Engineer: The target is a bacterial 3-oxoacyl-[acyl-carrier protein] reductase: MRQQKRGKIVSLSSIAGRRSAPFMGIYGVAKAGIEMMTKVMAQELAPFNIQVNAVAPCMVRTKFSEPFWSNAEFYDQIVKAIPIGRIAEPADVAWPVLFLCSEASDFMTGQTMMVDGGSSAI

The starting nanobody, numbered sequentially like the target, is: QVQLQESGGGLVQAGGSLRLSCAASGNIFFDDDMGWYRQAPGKEREFVAGIIDGLPLHADSVKGRFTISRDNAKNTVYLQMNSLKPEDTAVYYCAADDEEEGKIYWGQGTQVTVSS

Predicted starting complex, target first:
Amino acid sequence: MRQQKRGKIVSLSSIAGRRSAPFMGIYGVAKAGIEMMTKVMAQELAPFNIQVNAVAPCMVRTKFSEPFWSNAEFYDQIVKAIPIGRIAEPADVAWPVLFLCSEASDFMTGQTMMVDGGSSAI
Amino acid sequence: QVQLQESGGGLVQAGGSLRLSCAASGNIFFDDDMGWYRQAPGKEREFVAGIIDGLPLHADSVKGRFTISRDNAKNTVYLQMNSLKPEDTAVYYCAADDEEEGKIYWGQGTQVTVSS
Repeated sequence: MRQQKRGKIVSLSSIAGRRSAPFMGIYGVAKAGIEMMTKVMAQELAPFNIQVNAVAPCMVRTKFSEPFWSNAEFYDQIVKAIPIGRIAEPADVAWPVLFLCSEASDFMTGQTMMVDGGSSAI
Repeated sequence: QVQLQESGGGLVQAGGSLRLSCAASGNIFFDDDMGWYRQAPGKEREFVAGIIDGLPLHADSVKGRFTISRDNAKNTVYLQMNSLKPEDTAVYYCAADDEEEGKIYWGQGTQVTVSS
């Protein structure tokens, strides 16, 4: 009996789980919990050839977030914390997710991939 | 599939307060972003307040009077509405972001009426 590759679990987290911010309180703790859960699930599911990873983006430019990125004062404050100098586009997140869902990531499990324009590095 | 249930609307005199609640049900995820919009008769639906990645934002027209908050344990977002004015009269809609499909989920709406 030969076990083929059988699963990829990819979740979305946020950089809030990696950085404590004054106004992110309980929300930031919940996101940190997702990162730890990713590690635990990766260990438990590895025997079943299931990889478990997360992607942690900064704010993404979407219709839902439009009130936020269209507010010039708020946007300027947000991007000051992003070395690349802009918020993420949907495609900036979609490609890492696709990679983590593919065979190309078979040796990756338990990891959180930061797709945040460098904001968590400073 | 997320379902949104608003509550807490009603009739209130100018200067009064109301607290709206929106409970999300279905697949529960800690990272669902949520917000409030409103629509007065004959007007376009407009943003009131939202929380994205734990960061609150309020529209200028309600800043200082309305406060959005979230209870992650109950997957519920609240809108505390103080110093209400007749121009706040509208149907208030809860909104949630569907990050995977790029859609906005809407509640059924709750009527808020502020009498002069």

Analyst: All structures, and all calls on whether binding rises, falls or holds, are computed rather than measured.

Engineer: If the nanobody acquires isoleucine in place of Pro56 in CDR2 and aspartate in place of Gly102 in CDR3, which way does binding move?

Analyst: Upward, by prediction, and both carry forward. Gly102 has no lasting contact, whereas aspartate rests against target Thr62 and Lys63 and hydrogen-bonds to the Lys63 backbone. Position 56 only grazes the target either way. The new bond may help, though neither change is isolated.

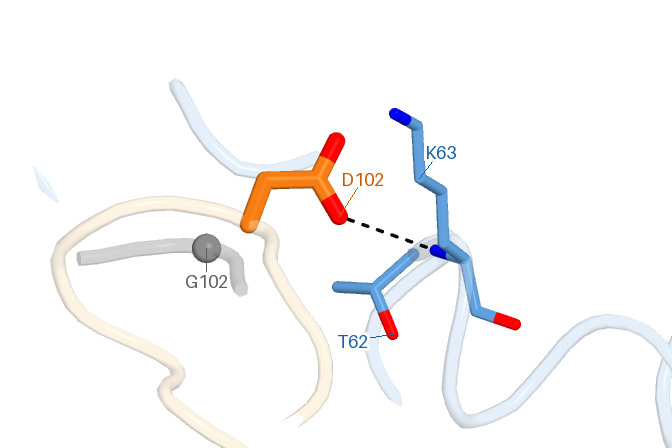
Gly102 to aspartate near Thr62 and Lys63, with the old side chain gray, the new one orange and target residues blue. Throughout, dashed lines are the polar contacts of just the one model drawn; a bond that most other predictions lack is treated as absent in the text.

Engineer: Gain, loss or neutral: arginine in place of Gly54 in CDR2, with tyrosine in place of Asp97 in CDR3?

Analyst: A predicted loss. Tyrosine keeps aspartate's contact with target Phe64 and adds Thr62, while arginine only brushes target Lys31. The pose shifts and the nanobody's Asp102 loses its hydrogen bond, a plausible cost.

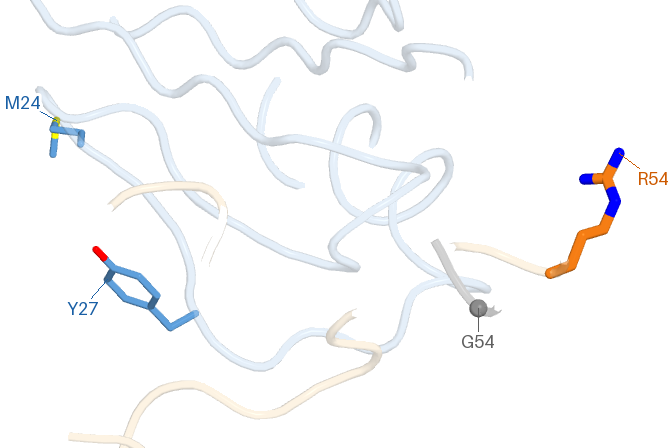
Gly54 to arginine, with target Met24 and Tyr27.

Engineer: What's the verdict on leucine in place of Asp53 in CDR2 and phenylalanine in place of Ile104 in CDR3?

Analyst: Unfavourable, with weaker predicted binding and a different pose. Leucine meets target Tyr27, Phe74 and Gln77, where aspartate made only glancing contacts. Position 104 leaves target Lys63 and Phe64 for Ser20, Ala21 and Pro22.

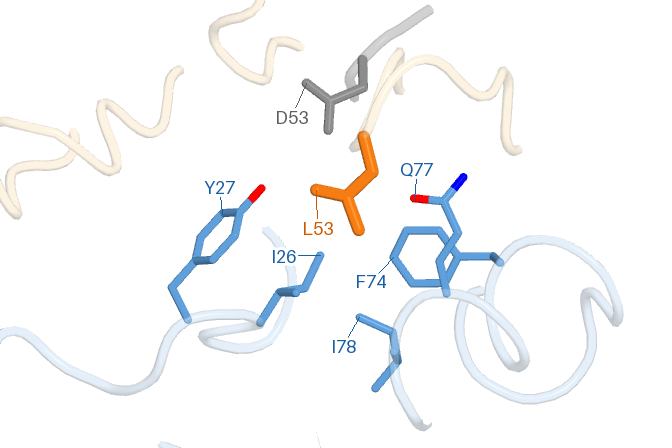
Asp53 to leucine near target Tyr27, Phe74 and Gln77, with the old binder laid onto the new pose.

Engineer: Does binding get worse or better with glutamate in place of Asp97 and lysine in place of Asp102?

Analyst: Worse, the predictions say. Glutamate preserves the contact with target Phe64, but lysine loses Thr62 and Lys63. Its amine cannot accept a hydrogen bond as aspartate does, and may be repelled by target Lys63.

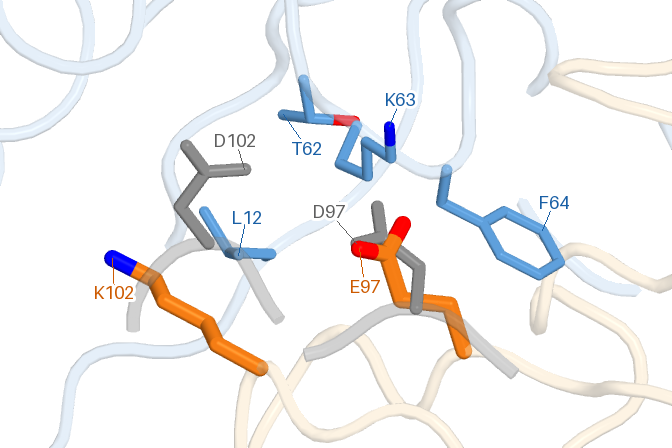
Asp97 to glutamate and Asp102 to lysine, with target Thr62, Lys63 and Phe64.

Engineer: True or false: isoleucine in place of Asp31 and asparagine in place of Asp33, both in CDR1, plus alanine in place of Asp53, bind less tightly than the parent sequence.

Analyst: True, as modelled, and the pose shifts. Isoleucine forfeits the salt bridge to target Lys31, asparagine stays on target Phe64, and alanine settles against target Met59. The lost charge pair is one possible cause.

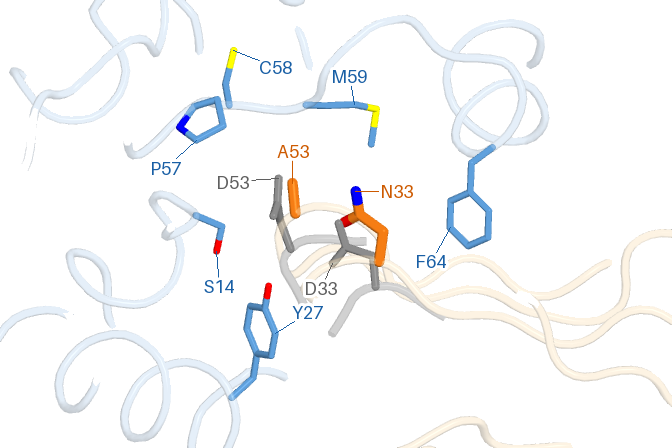
Asp53 to alanine and Asp33 to asparagine, with target Met59 and Phe64.

Engineer: Suppose we have asparagine in place of Asp53 and lysine in place of Asp97. Where does binding go?

Analyst: Sharply downward in the prediction, with no reliable pose to explain why. Both changes remove negative charge, and Asp97's spot against target Phe64 may not suit lysine.

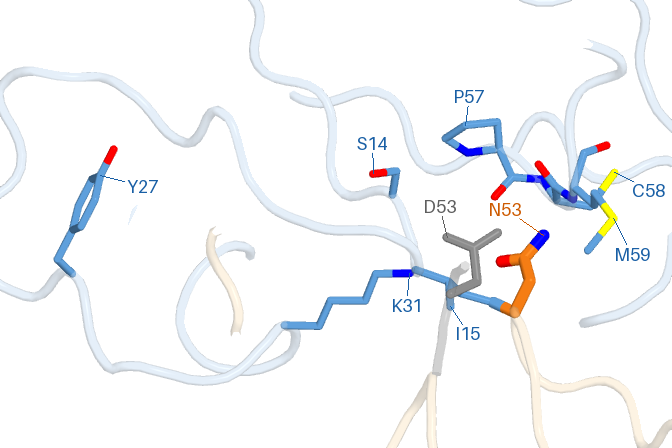
Asp53 to asparagine, with target Ser14, Cys58 and Met59.

Engineer: How would you label valine in place of both Leu57 in CDR2 and Ile104?

Analyst: A large predicted loss, with no trustworthy pose. In the parent sequence, Leu57 covers target Pro67, Phe68 and Phe74, and Ile104 covers Lys63 and Phe64. Valine is still hydrophobic but perhaps too short.

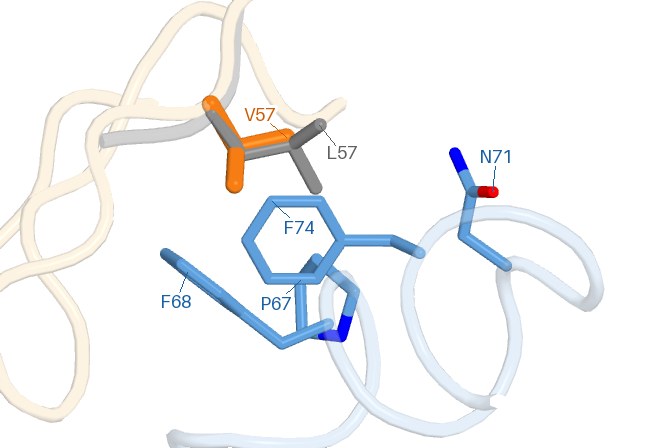
Leu57 to valine near target Pro67, Phe68 and Phe74, with the variant laid onto the earlier pose.

Engineer: Your verdict on phenylalanine in place of Leu55 in CDR2?

Analyst: Neutral; predicted binding is about unchanged, so the parent sequence stays. The ring touches the same target residues as leucine, Phe74 and Ile78, while the nanobody's Leu57 slips off Phe74.

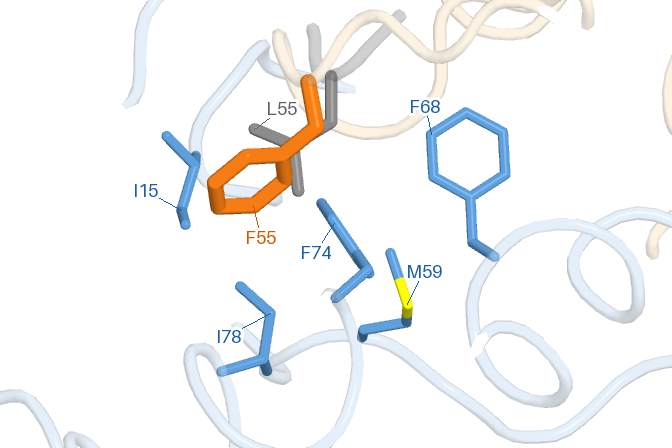
Leu55 to phenylalanine, with target Phe74 and Ile78.

Engineer: Worse or better with alanine in place of Ile52 and tryptophan in place of Leu55 in CDR2, plus leucine in place of Glu100 in CDR3?

Analyst: Better, by prediction, and all three are kept. The pose shifts, and tryptophan adds target Met59, Phe68 and Gln77 to Phe74 and Ile78. Alanine retains Phe68 but gives up Met59, Phe64 and Ser65, possibly making room for the broad ring. Leucine reaches target Val93, where glutamate had no stable partner. The credit belongs to the set.

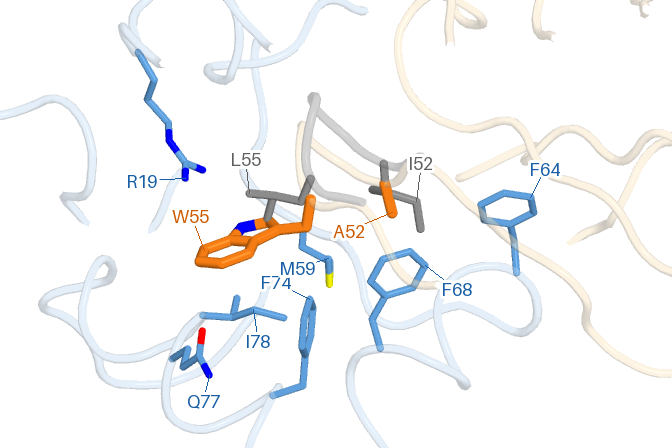
Leu55 to tryptophan and Ile52 to alanine, with target Met59, Phe68, Phe74, Gln77 and Ile78.

Engineer: True or false: leucine in place of Phe29 and serine in place of Asp31, both in CDR1, weaken binding.

Analyst: False; predicted binding is roughly equal, and neither is adopted. Phe29 lies against target Ser11, and Asp31 now only skims Leu12 and Ile34. Neither replacement holds a contact, suggesting these side chains contribute little here.

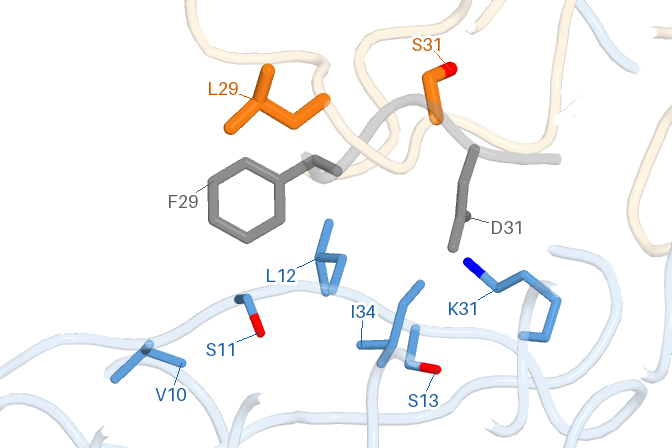
Asp31 to serine and Phe29 to leucine, with target Ser11, Leu12 and Ile34.

Engineer: If the parent sequence takes serine in place of Ile104, which way does binding move?

Analyst: Downward, as computed. Isoleucine sits against target Lys63 and Phe64, while small, polar serine scarcely reaches Phe64. This lone change suggests the site needs hydrophobic bulk.

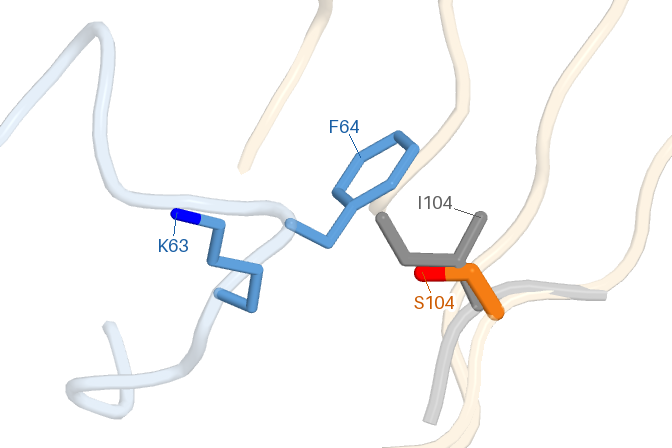
Ile104 to serine, with target Lys63 and Phe64.

Engineer: Gain, loss or neutral: lysine in place of Gly54 and isoleucine in place of Asp102?

Analyst: A large predicted loss, without a dependable pose. Isoleucine's side chain cannot reproduce the hydrogen bond to target Lys63, and lysine may not fit where glycine skims target Ala16. Either could be responsible.

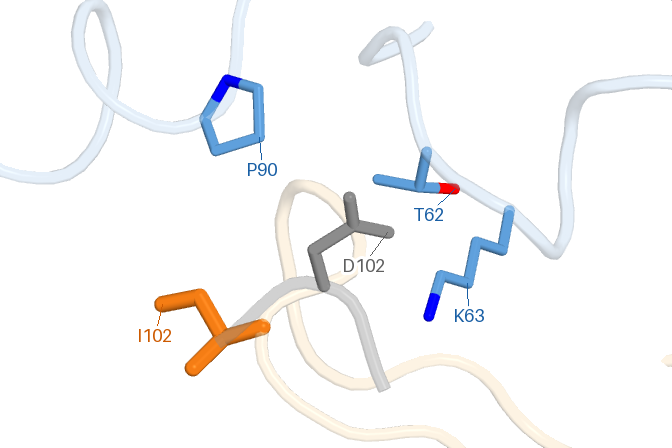
Asp102 to isoleucine near target Thr62 and Lys63, with the variant laid onto the earlier pose.

Engineer: What's the verdict on methionine in place of both Ala52 and Leu57?

Analyst: Unfavourable, with weaker modelled binding. Position 52 regains target Met59, Phe64 and Ser65, and position 57 trades target Phe74 for Asn71. The nanobody's Trp55 loses Met59, perhaps crowded out, and its Asp97 loses a hydrogen bond to target Thr62.

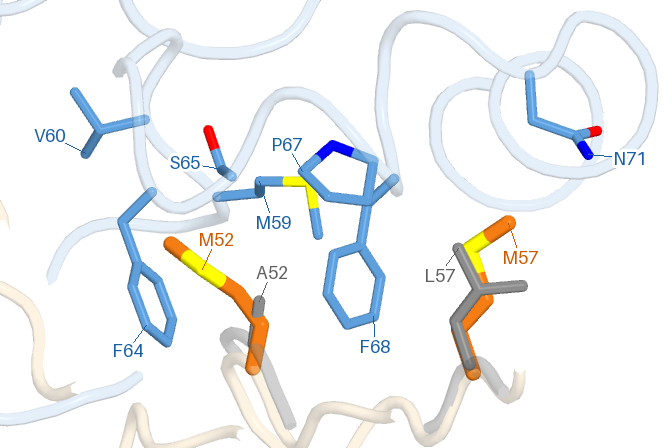
Ala52 and Leu57 to methionine, with target Met59, Phe64, Phe68 and Asn71.

Engineer: Is binding worse or better with valine in place of Asp33, leucine in place of Ile51 in CDR2, and methionine in place of Leu57?

Analyst: Worse, by prediction. Valine still meets target Phe64, position 51 remains peripheral, and methionine adds target Asn71 to leucine's partners. Those contacts explain little, although the nanobody's Asp53 loses a hydrogen bond to the target's Met59 backbone.

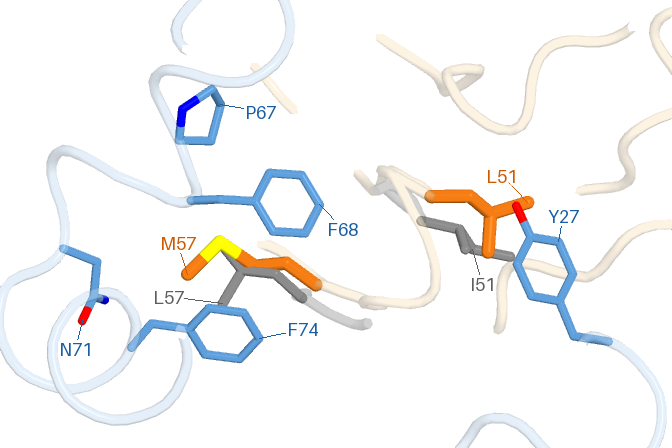
Leu57 to methionine and Ile51 to leucine, with target Pro67, Phe68, Asn71 and Phe74.

Engineer: True or false: with isoleucine in place of Glu99 in CDR3, the variant binds less tightly.

Analyst: False; it is predicted to bind more tightly and becomes the parent sequence. Isoleucine keeps glutamate's contacts with target Leu12 and Val60 and adds Val93. That greasy patch probably prefers hydrocarbon to a charge that must shed water.

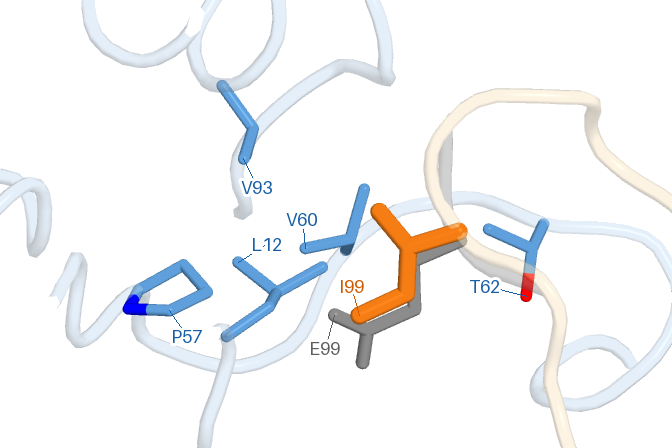
Glu99 to isoleucine, with target Leu12, Val60 and Val93.

Engineer: Given asparagine in place of Asp32 in CDR1 and alanine in place of Asp53, where does binding go?

Analyst: Upward in the prediction, and both are kept. Alanine surrenders hydrogen bonds to target Ser14 and the backbone of Ile15, Ala16 and Met59, yet stays against Cys58 and Met59. Position 32 loses a faint touch on Ser14, which now hydrogen-bonds to the nanobody's Asp33. Shedding crowded negative charges may help. The same alanine appeared in a weaker variant earlier, so context seems to matter.

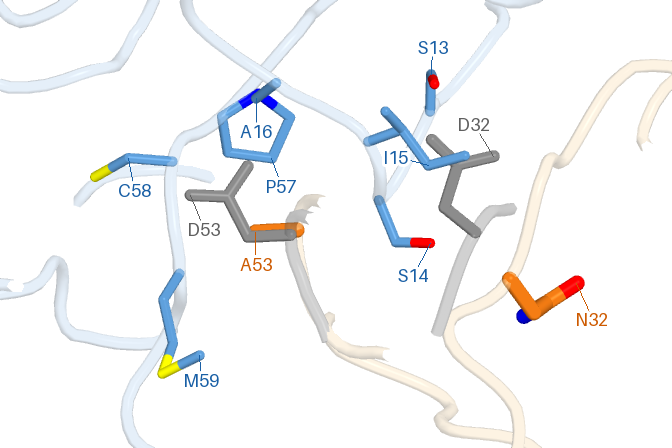
Asp53 to alanine and Asp32 to asparagine, with target Ser14, Cys58 and Met59.

Engineer: How would you label methionine in place of Gly50 in CDR2 with serine in place of Asp102?

Analyst: A predicted loss. Methionine engages target Phe64, Pro67 and Phe68, where glycine hardly reaches Phe68. But serine lets go of target Thr62 and Lys63, and the nanobody's Asp33 loses its bond to target Ser14, which may outweigh the added packing.

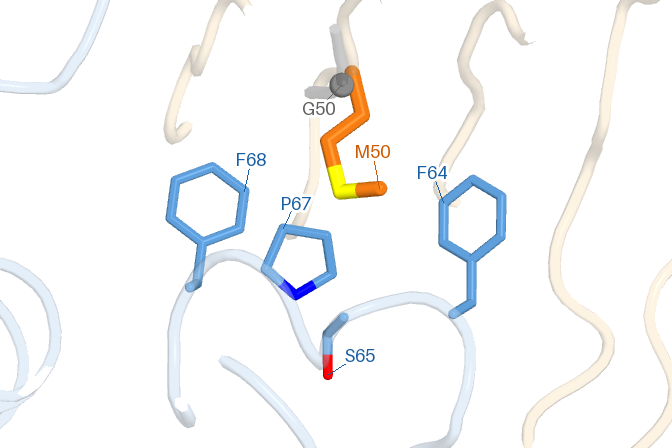
Gly50 to methionine, with target Phe64, Pro67 and Phe68.

Engineer: And the verdict on tyrosine in place of Gly35 in CDR1?

Analyst: Strongly unfavourable, with much weaker predicted binding. Tyrosine presses on target Phe64, which glycine only grazes, and hydrogen-bonds to the Phe64 and Ser65 backbone. However, the pose shifts and the nanobody's Asp33 loses both Ser14 and Phe64. The ring probably takes up space the target needs.

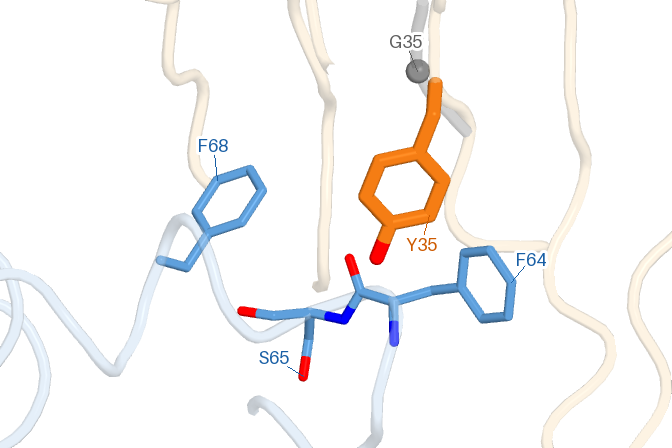
Gly35 to tyrosine, with target Phe64, Ser65 and Phe68.

Engineer: Which design comes out best overall?

Analyst: The one carrying Asn32, Ala52, Ala53, Trp55, Ile56, Ile99, Leu100 and Asp102, which has a confident modelled interface and is predicted to bind far better than the start: QVQLQESGGGLVQAGGSLRLSCAASGNIFFDNDMGWYRQAPGKEREFVAGIAAGWILHADSVKGRFTISRDNAKNTVYLQMNSLKPEDTAVYYCAADDILEDKIYWGQGTQVTVSS

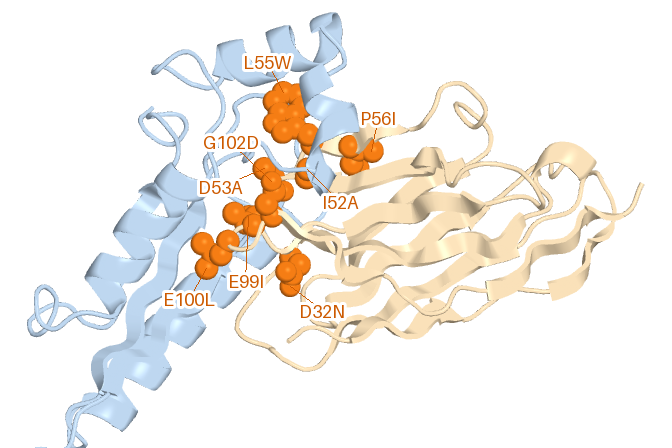
The final complex, with the target pale blue, the nanobody pale orange and side chains that differ from the start as orange spheres.

Engineer: What does this target want from a binder?

Analyst: The predictions favor hydrophobic cover in three places. The nanobody's Trp55 and Leu57, beside small residues at 52 and 53, cover the target's Met59, Phe68 and Phe74 region. Its Ile99 and Leu100 suit the patch around target Leu12, Val60 and Val93, and its Ile104 sits on target Lys63 and Phe64.

They also favor selected hydrogen bonds: nanobody Asp33 to target Ser14, Asp97 to target Thr62, and Asp102 to the target's Lys63 backbone. CDR1 also bonds backbone to backbone with target Leu12.

Avoid bulk at nanobody position 35, a small polar residue at 104, and charge at 99. Every variant that replaces Asp97, Asp102 or Leu57, or puts a long basic residue at 54, also fares worse in prediction, though always alongside other changes.